Side-chain replacements in an antibody Fv against a response regulator

The Fv covered a patch of helices and adjoining loops on a response regulator transcription factor from Pseudomonadota, a surface that mixed charged and hydroxyl-bearing side chains with exposed hydrophobic ones. All structures and effects on binding described here were computed, and none was measured.

Target sequence: MQGDTGPAETGAHEEAPSLLSPREKEVLALITKGFTTVEVARMLDLSHFTVRTFVRRIYSKLEVTSKAEAIYEARTLGLLNS

Starting Fv: VH: EVQLQQSGPELVQPGASVKISCKTSGYEFDDYRVHWVKQSHGKSLEWIGGIDVLDDEISYKQSFKDKATLTVDKSSSTAYMELNSLTSEDSAVYYCATNGFKYWGQGTLVTVSA VL: DILLTQSPAILSVSPGERVSFSCRASQSVSIFLHWFQQRINGSPRLLIEYASSLASGIPSRFSGSGSGTDFTLTINSVESEDIADYYCQQAYNIPTTFGSGTKLEIK

This is the structural model for those sequences.
Amino acid sequence: MQGDTGPAETGAHEEAPSLLSPREKEVLALITKGFTTVEVARMLDLSHFTVRTFVRRIYSKLEVTSKAEAIYEARTLGLLNS
Amino acid sequence: EVQLQQSGPELVQPGASVKISCKTSGYEFDDYRVHWVKQSHGKSLEWIGGIDVLDDEISYKQSFKDKATLTVDKSSSTAYMELNSLTSEDSAVYYCATNGFKYWGQGTLVTVSA
Amino acid sequence: DILLTQSPAILSVSPGERVSFSCRASQSVSIFLHWFQQRINGSPRLLIEYASSLASGIPSRFSGSGSGTDFTLTINSVESEDIADYYCQQAYNIPTTFGSGTKLEIK
């Protein structure tokens, strides 16, 4: 059984699953392009604290501790566009 | 689909207060700052202030610091703006907007009767 | 506060004409200048962000250019649905500010 009672209860599909929220993906994409967290805050209309919070969440969810690891892991998991 | 649904029009007397709601859906409420904008009839848009939903940081245009109070209720994904001590100069359409002004509510007409 | 001066106040053109809207900032806002359309009885609609980037869902007849203090919004072939007020906005400094607007009329 896949849907409501089996492993698919999480709602995970190869076409829809997302470890990261849409906003987290946006932050990650900008970080991987080399923008600083201050620049990301201005571009996304967020406080710097909020951007740092998103970065912390992203690294935790990807189980990484560096930007280089984050880039590698995100590409491996298909979380970046292009 | 992202939607910002504002509360309905208000007709109020001078000196009263009004609280406008902006209920959001179709996105994670914590993801974007919520802004409020005033537009008097036939006039341009004037930024009132904004609130970062995640950390509750609030900024106001100086002229609105004593006029407007911004709050959020995360459990209902709703932003609020309260306007106090209303005068005829406060009669306007008020908008909420999010994602760097990419999404806007439909506007709330506030009319302060003389 | 950064003042945005839009000119002219009214543009009156025929369908199919190319039209340009001017926005001048009282000090540099780099590329943090956005353009909005507001039809009668409507909410503002984002057209161009960061001076030149076309917003999602906006027809390609709209374009933006400029940086620093002088910015231009262009419609390369005006259509009747483009009748509206047009505003620029700077998001460089707090408070964010809007221009006075330019009304587009169709002859």
């Amino acid at each position: 059984m896949q849907g409501d009672t089996g492993p698919a209860e999480t709602g995970a599909h190869e076409e829809a699953p997302s470890l990261l929220s849409p906003r987290e993906k946006e932050v990650l994409a900008l970080i991987t392009k080399g923008f600083t967290t201050v620049e990301v805050a201005r571009m996304l209309d967020l406080s710097h604290f909020t951007v740092r919070t998103f970065v912390r969440r992203i690294y935790s969810k990807l189980e990484v501790t560096s930007k280089a690891e984050a880039i590698y892991e995100a590409r491996t998991l298909g979380l970046l566009n292009s | 689909e992202v939607q910002l649904q504002q509360s309905g029009p208000e007709l109020v007397q001078p000196g009263a207060s009004v609280k406008i709601s902006c209920k959001t859906s179709g996105y994670e409420f914590d993801d974007y700052r919520v802004h409020w904008v005033k537009q008097s009839h036939g006039k341009s848009l004037e930024w009132i202030g904004g609130i970062d939903v995640l950390d509750d940081e609030i900024s106001y245009k100086q002229s609105f610091k004593d006029k407007a109070t911004l709050t959020v209720d995360k459990s209902s994904s709703t932003a609020y703006m309260e306007l106090n001590s209303l005068t005829s100069e406060d009669s306007a359409v008020y908008y909420c907007a999010t994602n760097g002004f990419k999404y806007w509510g439909q506007g709330t007409l506030v009319t302060v009767s003389a | 506060d950064i003042l945005l001066t839009q000119s002219p106040a009214i543009l009156s053109v025929s369908p199919g004409e190319r039209v340009s809207f001017s926005c001048r900032a009282s000090q540099s806002v780099s590329i943090f200048l956005h353009w909005f359309q507001q039809r009668i009885n409507g909410s503002p609609r984002l057209l161009i962000e960061y001076a030149s980037s076309l917003a999602s869902g906006i027809p390609s007849r709209f374009s933006g250019s400029g940086s620093g203090t002088d910015f231009t919004l262009t419609i390369n072939s005006v259509e009747s649905e483009d009748i509206a007020d047009y505003y620029c906005q700077q998001a460089y400094n707090i408070p964010t500010t809007f221009g006075s607007g330019t009304k587009l009329e169709i002859k």

Numbering runs sequentially along each chain, with no antibody scheme applied. Binder residues carry a VH or VL label, and unlabelled residues belong to the target.

In the starting model, VH Arg33 and VH His35 engaged Asp45 in a target loop, while VH Asp31 and VH Tyr32 lay against Arg23. CDR-H2 covered Ser47 and the helical residues Phe49, Thr50 and Thr53, and VL met Arg42 and Met43. This design was the first lead.

1. The VL Tyr92Trp, VL Thr96Arg mutant was assessed, and its predicted binding was far stronger than that of the starting design. In CDR-L3, VL Trp92 kept the tyrosine's backbone hydrogen bond to Arg42 and added packing against that residue. VL Thr96 had made no lasting contact, whereas the longer, positive arginine formed a salt bridge with Asp45. Either gain may have contributed, and both replacements were carried forward in the current lead.

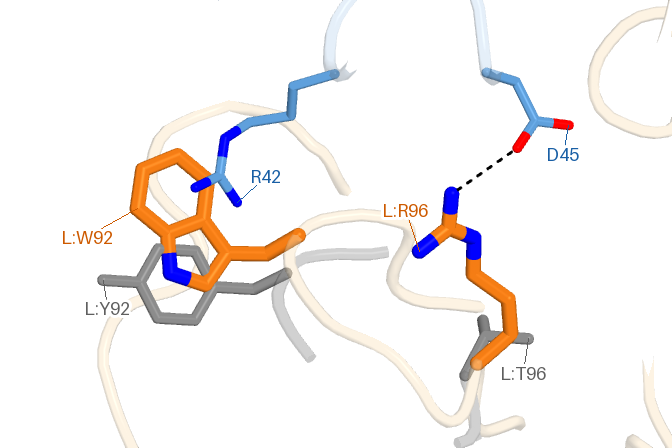
VL Tyr92Trp and VL Thr96Arg beside Arg42 and Asp45, with old side chains gray, new ones orange and target residues blue. Each close-up shows one of several predicted models, with close polar atoms joined by dashes; the description keeps to bonds found in a majority of the models.

2. VH Asp52Lys with VL Phe32Tyr was predicted to be a large regression from the current lead. VH Asp52 in CDR-H2 had hydrogen-bonded to Ser47 and Thr50, and VL Phe32 in CDR-L1 had rested on Arg42 and Met43. The mutant could not be placed reliably on the target. Lysine cannot accept hydrogen bonds as a carboxylate does, a plausible cause, although the added tyrosine hydroxyl was not tested separately.

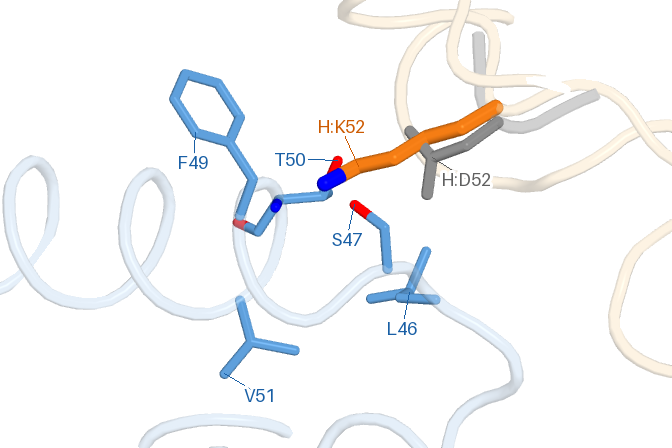
VH Asp52Lys, overlaid on the current lead's pose, with Leu46, Ser47, Phe49, Thr50 and Val51.

3. The VH Asp55Tyr, VL Arg96Glu mutant was a much worse predicted binder than the current lead. VH Asp55 in CDR-H2 had hydrogen-bonded to Ser47 and lain against Phe49, while VL Arg96 had paired with Asp45. No dependable complex emerged. Glutamate may have been repelled by Asp45, and tyrosine may have been too bulky for the aspartate's place.

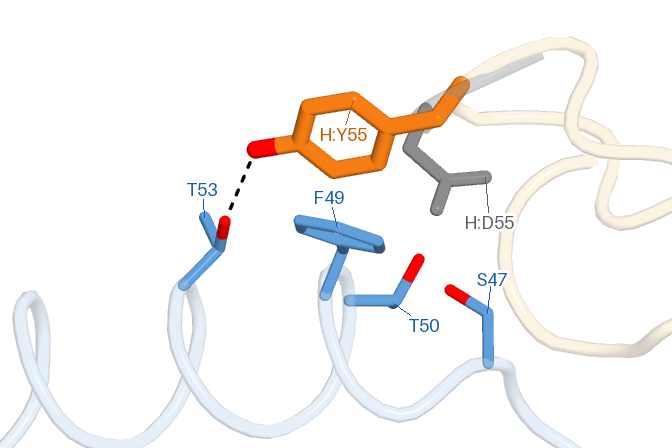
VH Asp55Tyr with Ser47, Phe49, Thr50 and Thr53.

4. For the VH Asp52Tyr, VH Leu54Val mutant, the computed verdict was severely impaired binding. These CDR-H2 positions had supplied hydrogen bonds to Ser47 and Thr50 and nonpolar contact with Thr50 and Thr53, respectively. The new binding geometry was uncertain. A ring in place of the compact carboxylate could have disrupted the polar contacts, and valine had less reach than leucine.

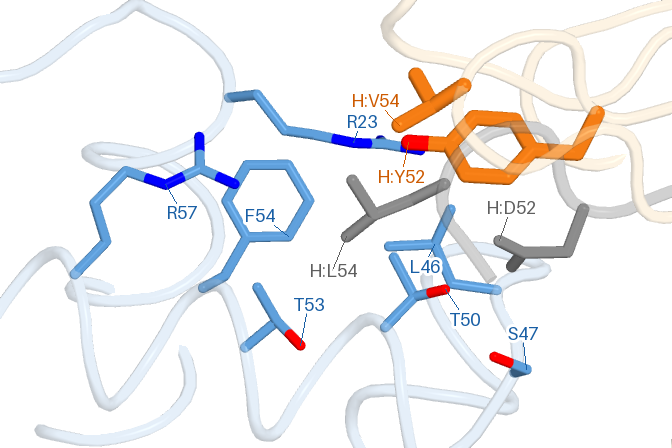
VH Asp52Tyr and VH Leu54Val among Arg23, Leu46, Ser47, Thr50, Thr53, Phe54 and Arg57.

5. The VH Asp30Ser, VH Asp31Thr form performed far worse than the current lead in the prediction. In CDR-H1, VH Asp30 had only grazed Phe54, but VH Asp31 had lain against Arg23 and made a backbone hydrogen bond to it. The model found no convincing placement for the mutant. Removing negative charge near an arginine may have been costly.

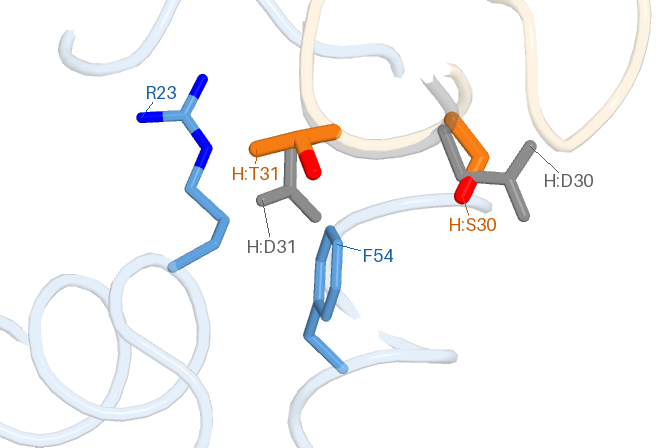
VH Asp30Ser and VH Asp31Thr near Arg23 and Phe54.

6. The VH Arg33Asn, VH His35Tyr mutant was assessed, and its modelled binding was far weaker than that of the current lead. Both original CDR-H1 residues had held Asp45, the arginine by a salt bridge and the histidine by a hydrogen bond. The mutant's position on the target was unresolved. Asparagine lacked the charge and length of arginine, and tyrosine may have crowded the site.

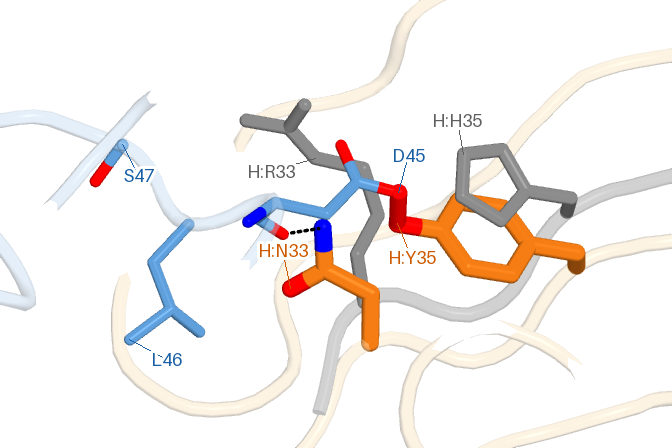
VH Arg33Asn and VH His35Tyr with Asp45, Leu46 and Ser47.

7. VL Phe32Met with VL Arg96Tyr gave essentially no predicted change from the current lead. Methionine packed against Arg42 and Met43 as phenylalanine had, and VL Tyr96 exchanged the salt bridge to Asp45 for a hydrogen bond. This suggested that a neutral donor with enough reach could also serve Asp45. Neither replacement was kept.

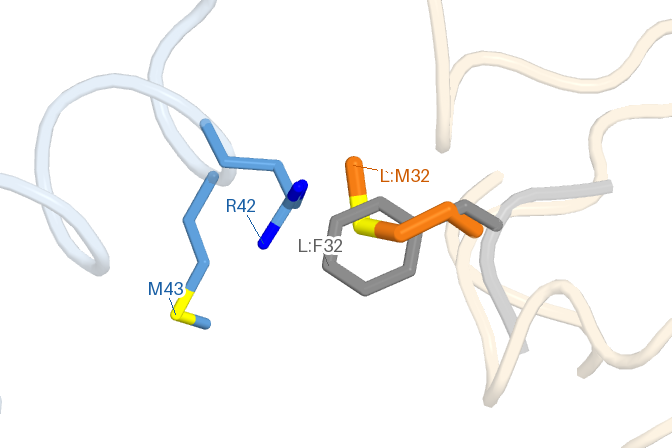
VL Phe32Met against Arg42 and Met43.

8. The VH Tyr32Val, VL Arg96Ile mutant was expected to be a much worse binder than the current lead. VH Val32 in CDR-H1 lost the tyrosine's packing on Arg23 and only brushed Leu46. VL Ile96, with no polar group to offer, left Asp45 without that salt bridge. A new backbone hydrogen bond from VH Gly100 to Asp45 apparently did not compensate.

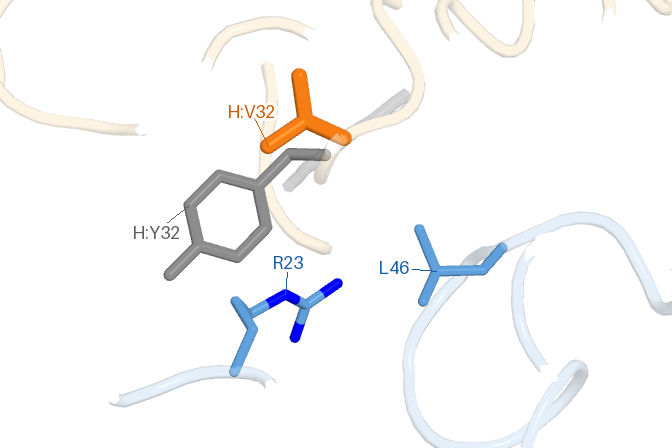
VH Tyr32Val with Arg23 and Leu46.

9. For the VH Gly100Lys, VL Trp92Phe mutant, the computed verdict was a roughly equivalent binder. VH Gly100 in CDR-H3 had scarcely reached Asp45. Lysine packed on Leu44 and Asp45 and formed a salt bridge with Glu26, but its charge also came close to Arg23, which may have offset the gain. VL Phe92 preserved the tryptophan's contacts with Arg42, and VH Leu54 picked up Phe49. The current lead stayed.

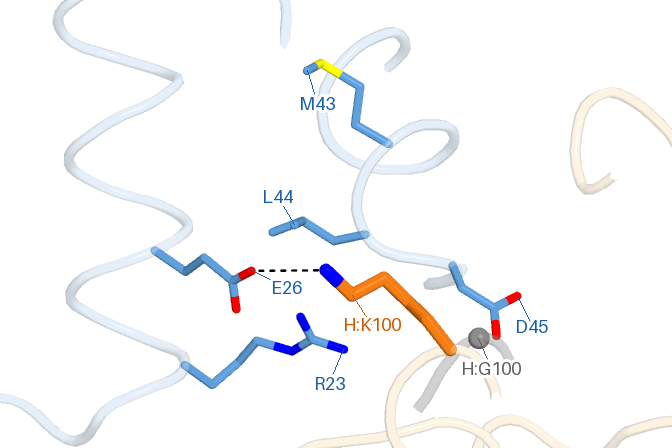
VH Gly100Lys among Arg23, Glu26, Met43, Leu44 and Asp45.

10. The VH Arg33Phe, VH Asp52Asn form was predicted to perform far worse than the current lead. Phenylalanine could not supply the salt bridge to Asp45, and asparagine removed the charge from the group bonded to Ser47 and Thr50. No trustworthy complex was obtained, so it remained unclear whether the conservative asparagine alone would have been tolerated.

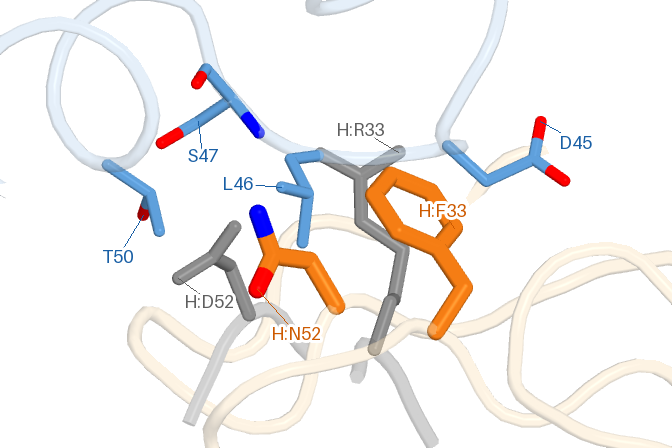
VH Arg33Phe and VH Asp52Asn with Asp45, Leu46, Ser47 and Thr50.

11. The VH His35Arg, VH Asp55Gln mutant was assessed, and its predicted binding was much weaker than that of the current lead. The histidine had hydrogen-bonded to Asp45, and the aspartate had contacted Ser47 and Phe49. The mutant settled into no clear arrangement. Arginine suited Asp45 in charge, but both new side chains were longer and may have fitted poorly.

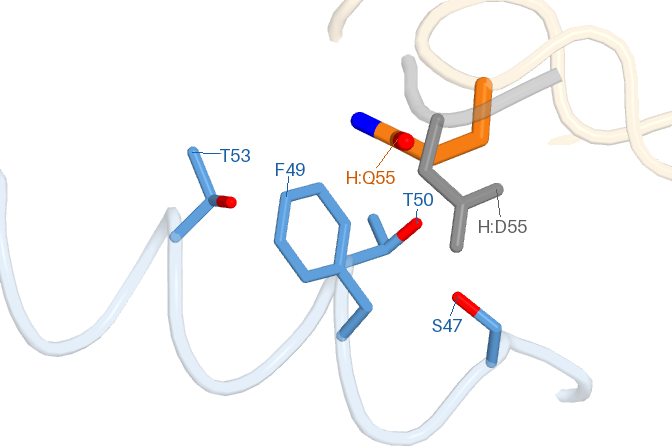
VH Asp55Gln with Ser47, Phe49, Thr50 and Thr53.

12. VH Asp31Leu with VH Leu54Val was a steep computed regression from the current lead. Leucine put a nonpolar group where aspartate had lain against Arg23, and valine shortened the side chain that had covered Thr50 and Thr53. With no reliable model of the complex, the loss could not be assigned to either replacement.

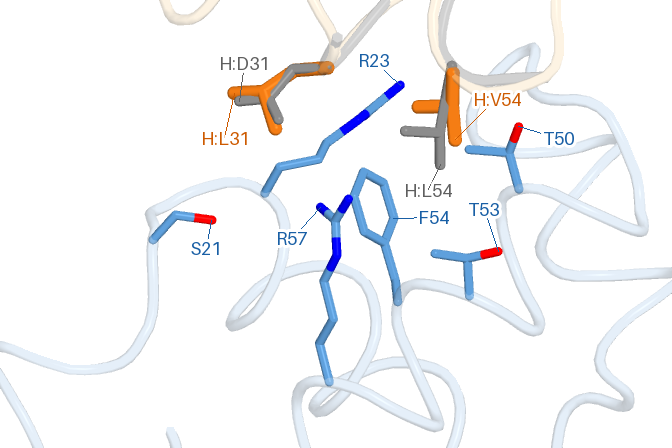
VH Asp31Leu and VH Leu54Val with Ser21, Arg23, Thr50, Thr53, Phe54 and Arg57.

13. The VH Glu57Val, VH Gly100Arg mutant was a better predicted binder than the current lead. In CDR-H2, the glutamate had only skimmed Ser47, whereas valine gave Phe49 a nonpolar partner. VH Arg100 packed on Leu44 and Asp45 despite the nearby positive charge of Arg23. Elsewhere, VH Asp31 gained a hydrogen bond to Ser21, VH Arg33 and VH Asp52 reached Leu46, and VH Asp55 lost its bond to Ser47. Added packing probably helped, though lysine at VH position 100 had brought no net gain in its own pairing. Both replacements entered the current lead.

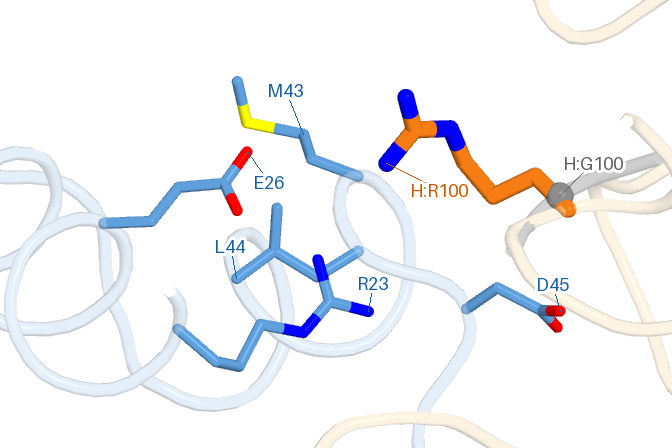
VH Gly100Arg among Arg23, Glu26, Met43, Leu44 and Asp45.

14. For the VH Asp31Gln, VL Trp92Glu mutant, the predicted verdict was an impaired binder. Glutamine kept most of the aspartate's contacts and reached Phe54, but lost the hydrogen bond to the backbone of Arg23. VL Glu92 formed a salt bridge with Arg42 in place of the tryptophan's packing and backbone hydrogen bond. The new charge pair apparently did not repay these losses, and the current lead stayed.

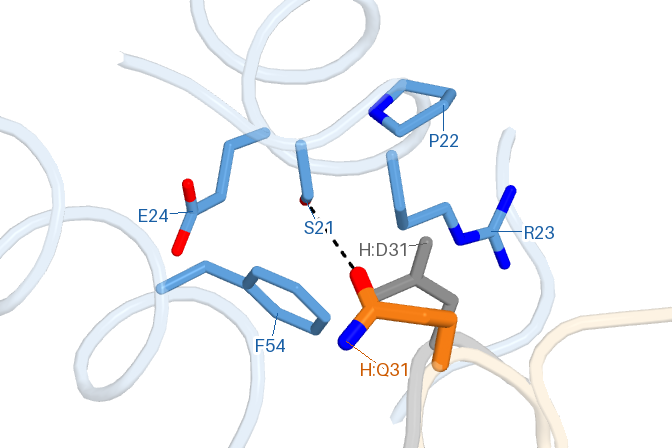
VH Asp31Gln with Ser21, Pro22, Arg23, Glu24 and Phe54.

15. The VH Tyr27Val, VH Tyr32Ile form performed better than the current lead in the prediction. Neither residue at VH position 27 in CDR-H1 made steady contact, and VH Ile32 gave up the tyrosine's packing on Arg23. VH Arg100 also left Leu44. However, VH Asn99 in CDR-H3 now hydrogen-bonded to Arg23 and to the backbone of Leu44 and Asp45. The benefit seemed indirect, perhaps through a repositioned CDR-H3. A smaller VH residue 32 was no guarantee, since valine there, paired with VL Ile96, had not produced these bonds. Both replacements were carried forward.

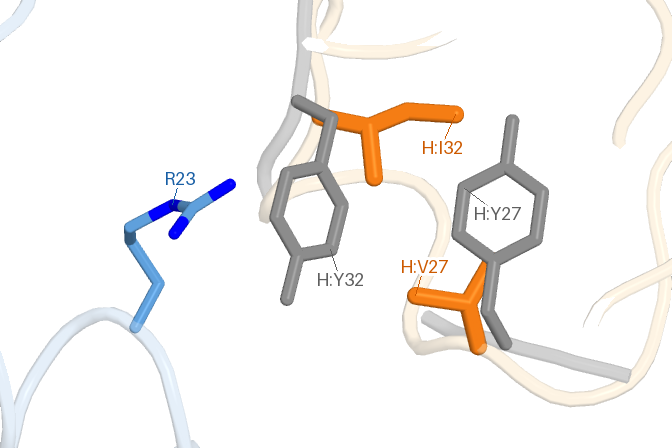
VH Tyr27Val and VH Tyr32Ile, shown with Arg23.

16. The VH Leu54Ile, VL Arg96Ser mutant was assessed, and its computed binding was weaker than that of the current lead. Isoleucine kept the leucine's contacts with Thr53, Phe54 and Arg57 but lost Thr50. Serine, probably too short, did not engage Asp45. VH Arg100 regained Leu44 but lost its backbone hydrogen bond to Asp45, and VH Asn99 released the backbone of Leu44 and Asp45. This looser hold around Asp45 may have contributed, and neither replacement was kept.

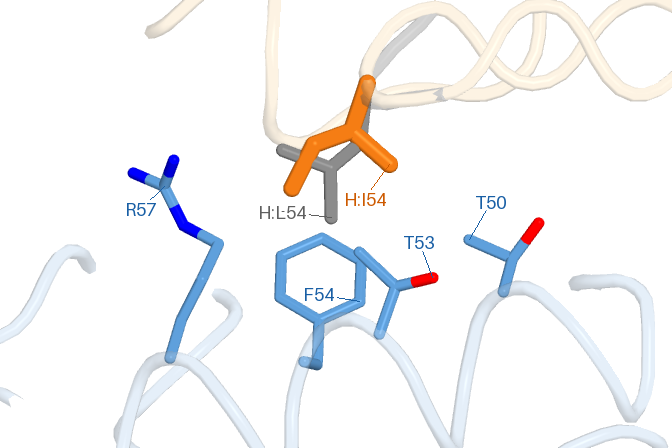
VH Leu54Ile against Thr50, Thr53, Phe54 and Arg57.

17. VH Arg33Glu with VH Leu54His was a large predicted regression from the current lead. The arginine had paired with Asp45 and packed on Leu46, while the leucine had spanned Thr50, Thr53, Phe54 and Arg57. The mutant had no credible bound position. Glutamate probably repelled Asp45, and the polar histidine ring may have been a poor substitute for leucine.

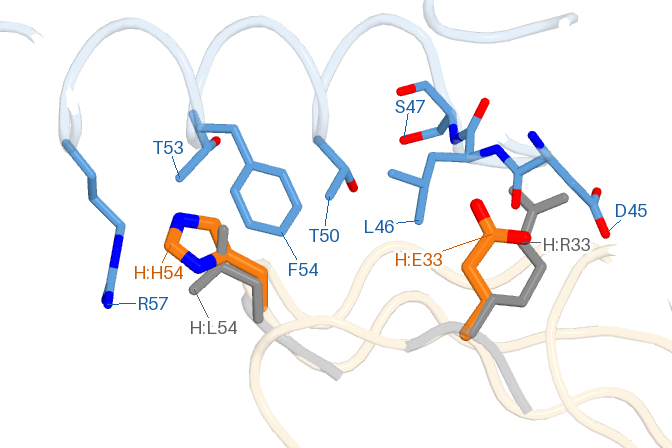
VH Arg33Glu and VH Leu54His, overlaid on the current lead's pose, with Asp45, Leu46, Ser47, Thr50, Thr53, Phe54 and Arg57.

The best design overall was mutant 15, which combined VH Tyr27Val, VH Tyr32Ile, VH Glu57Val and VH Gly100Arg with VL Tyr92Trp and VL Thr96Arg. Its interface was modelled with confidence, and its predicted binding was far better than that of the starting Fv.

Final Fv: VH: EVQLQQSGPELVQPGASVKISCKTSGVEFDDIRVHWVKQSHGKSLEWIGGIDVLDDVISYKQSFKDKATLTVDKSSSTAYMELNSLTSEDSAVYYCATNRFKYWGQGTLVTVSA VL: DILLTQSPAILSVSPGERVSFSCRASQSVSIFLHWFQQRINGSPRLLIEYASSLASGIPSRFSGSGSGTDFTLTINSVESEDIADYYCQQAWNIPRTFGSGTKLEIK

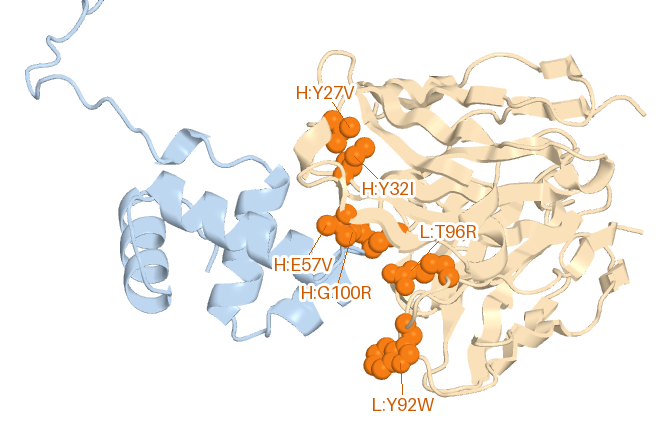
The whole final complex, with the target pale blue, the binder pale orange and side chains that differ from the start as orange spheres.

Because replacements came in pairs, the preferences at single positions remained inferences. The predictions favored surrounding Asp45 with positive charges and hydrogen-bond donors: VH Arg33, VH His35 and a long donor at VL position 96, either arginine or tyrosine. VH Asn99 and VH Arg100 added to that hold. They also favored short acidic side chains at VH position 31, beside Ser21 and Arg23, and at VH positions 52 and 55, facing the hydroxyls of Ser47, Thr50 and Thr53.

Around these polar contacts, the predictions favored nonpolar packing: VH Leu54 across the helix from Thr50 to Arg57, VH Val57 on Phe49, phenylalanine or methionine at VL position 32 against Arg42 and Met43, and an aromatic ring at VL position 92 on Arg42. VL Tyr50 kept its hydrogen bond to the backbone of Met43. The changes to avoid, on these predictions, were acidic groups facing Asp45, nonpolar or short side chains in place of its partners, loss of the aspartates at VH positions 31, 52 and 55, and trading established packing for a new salt bridge.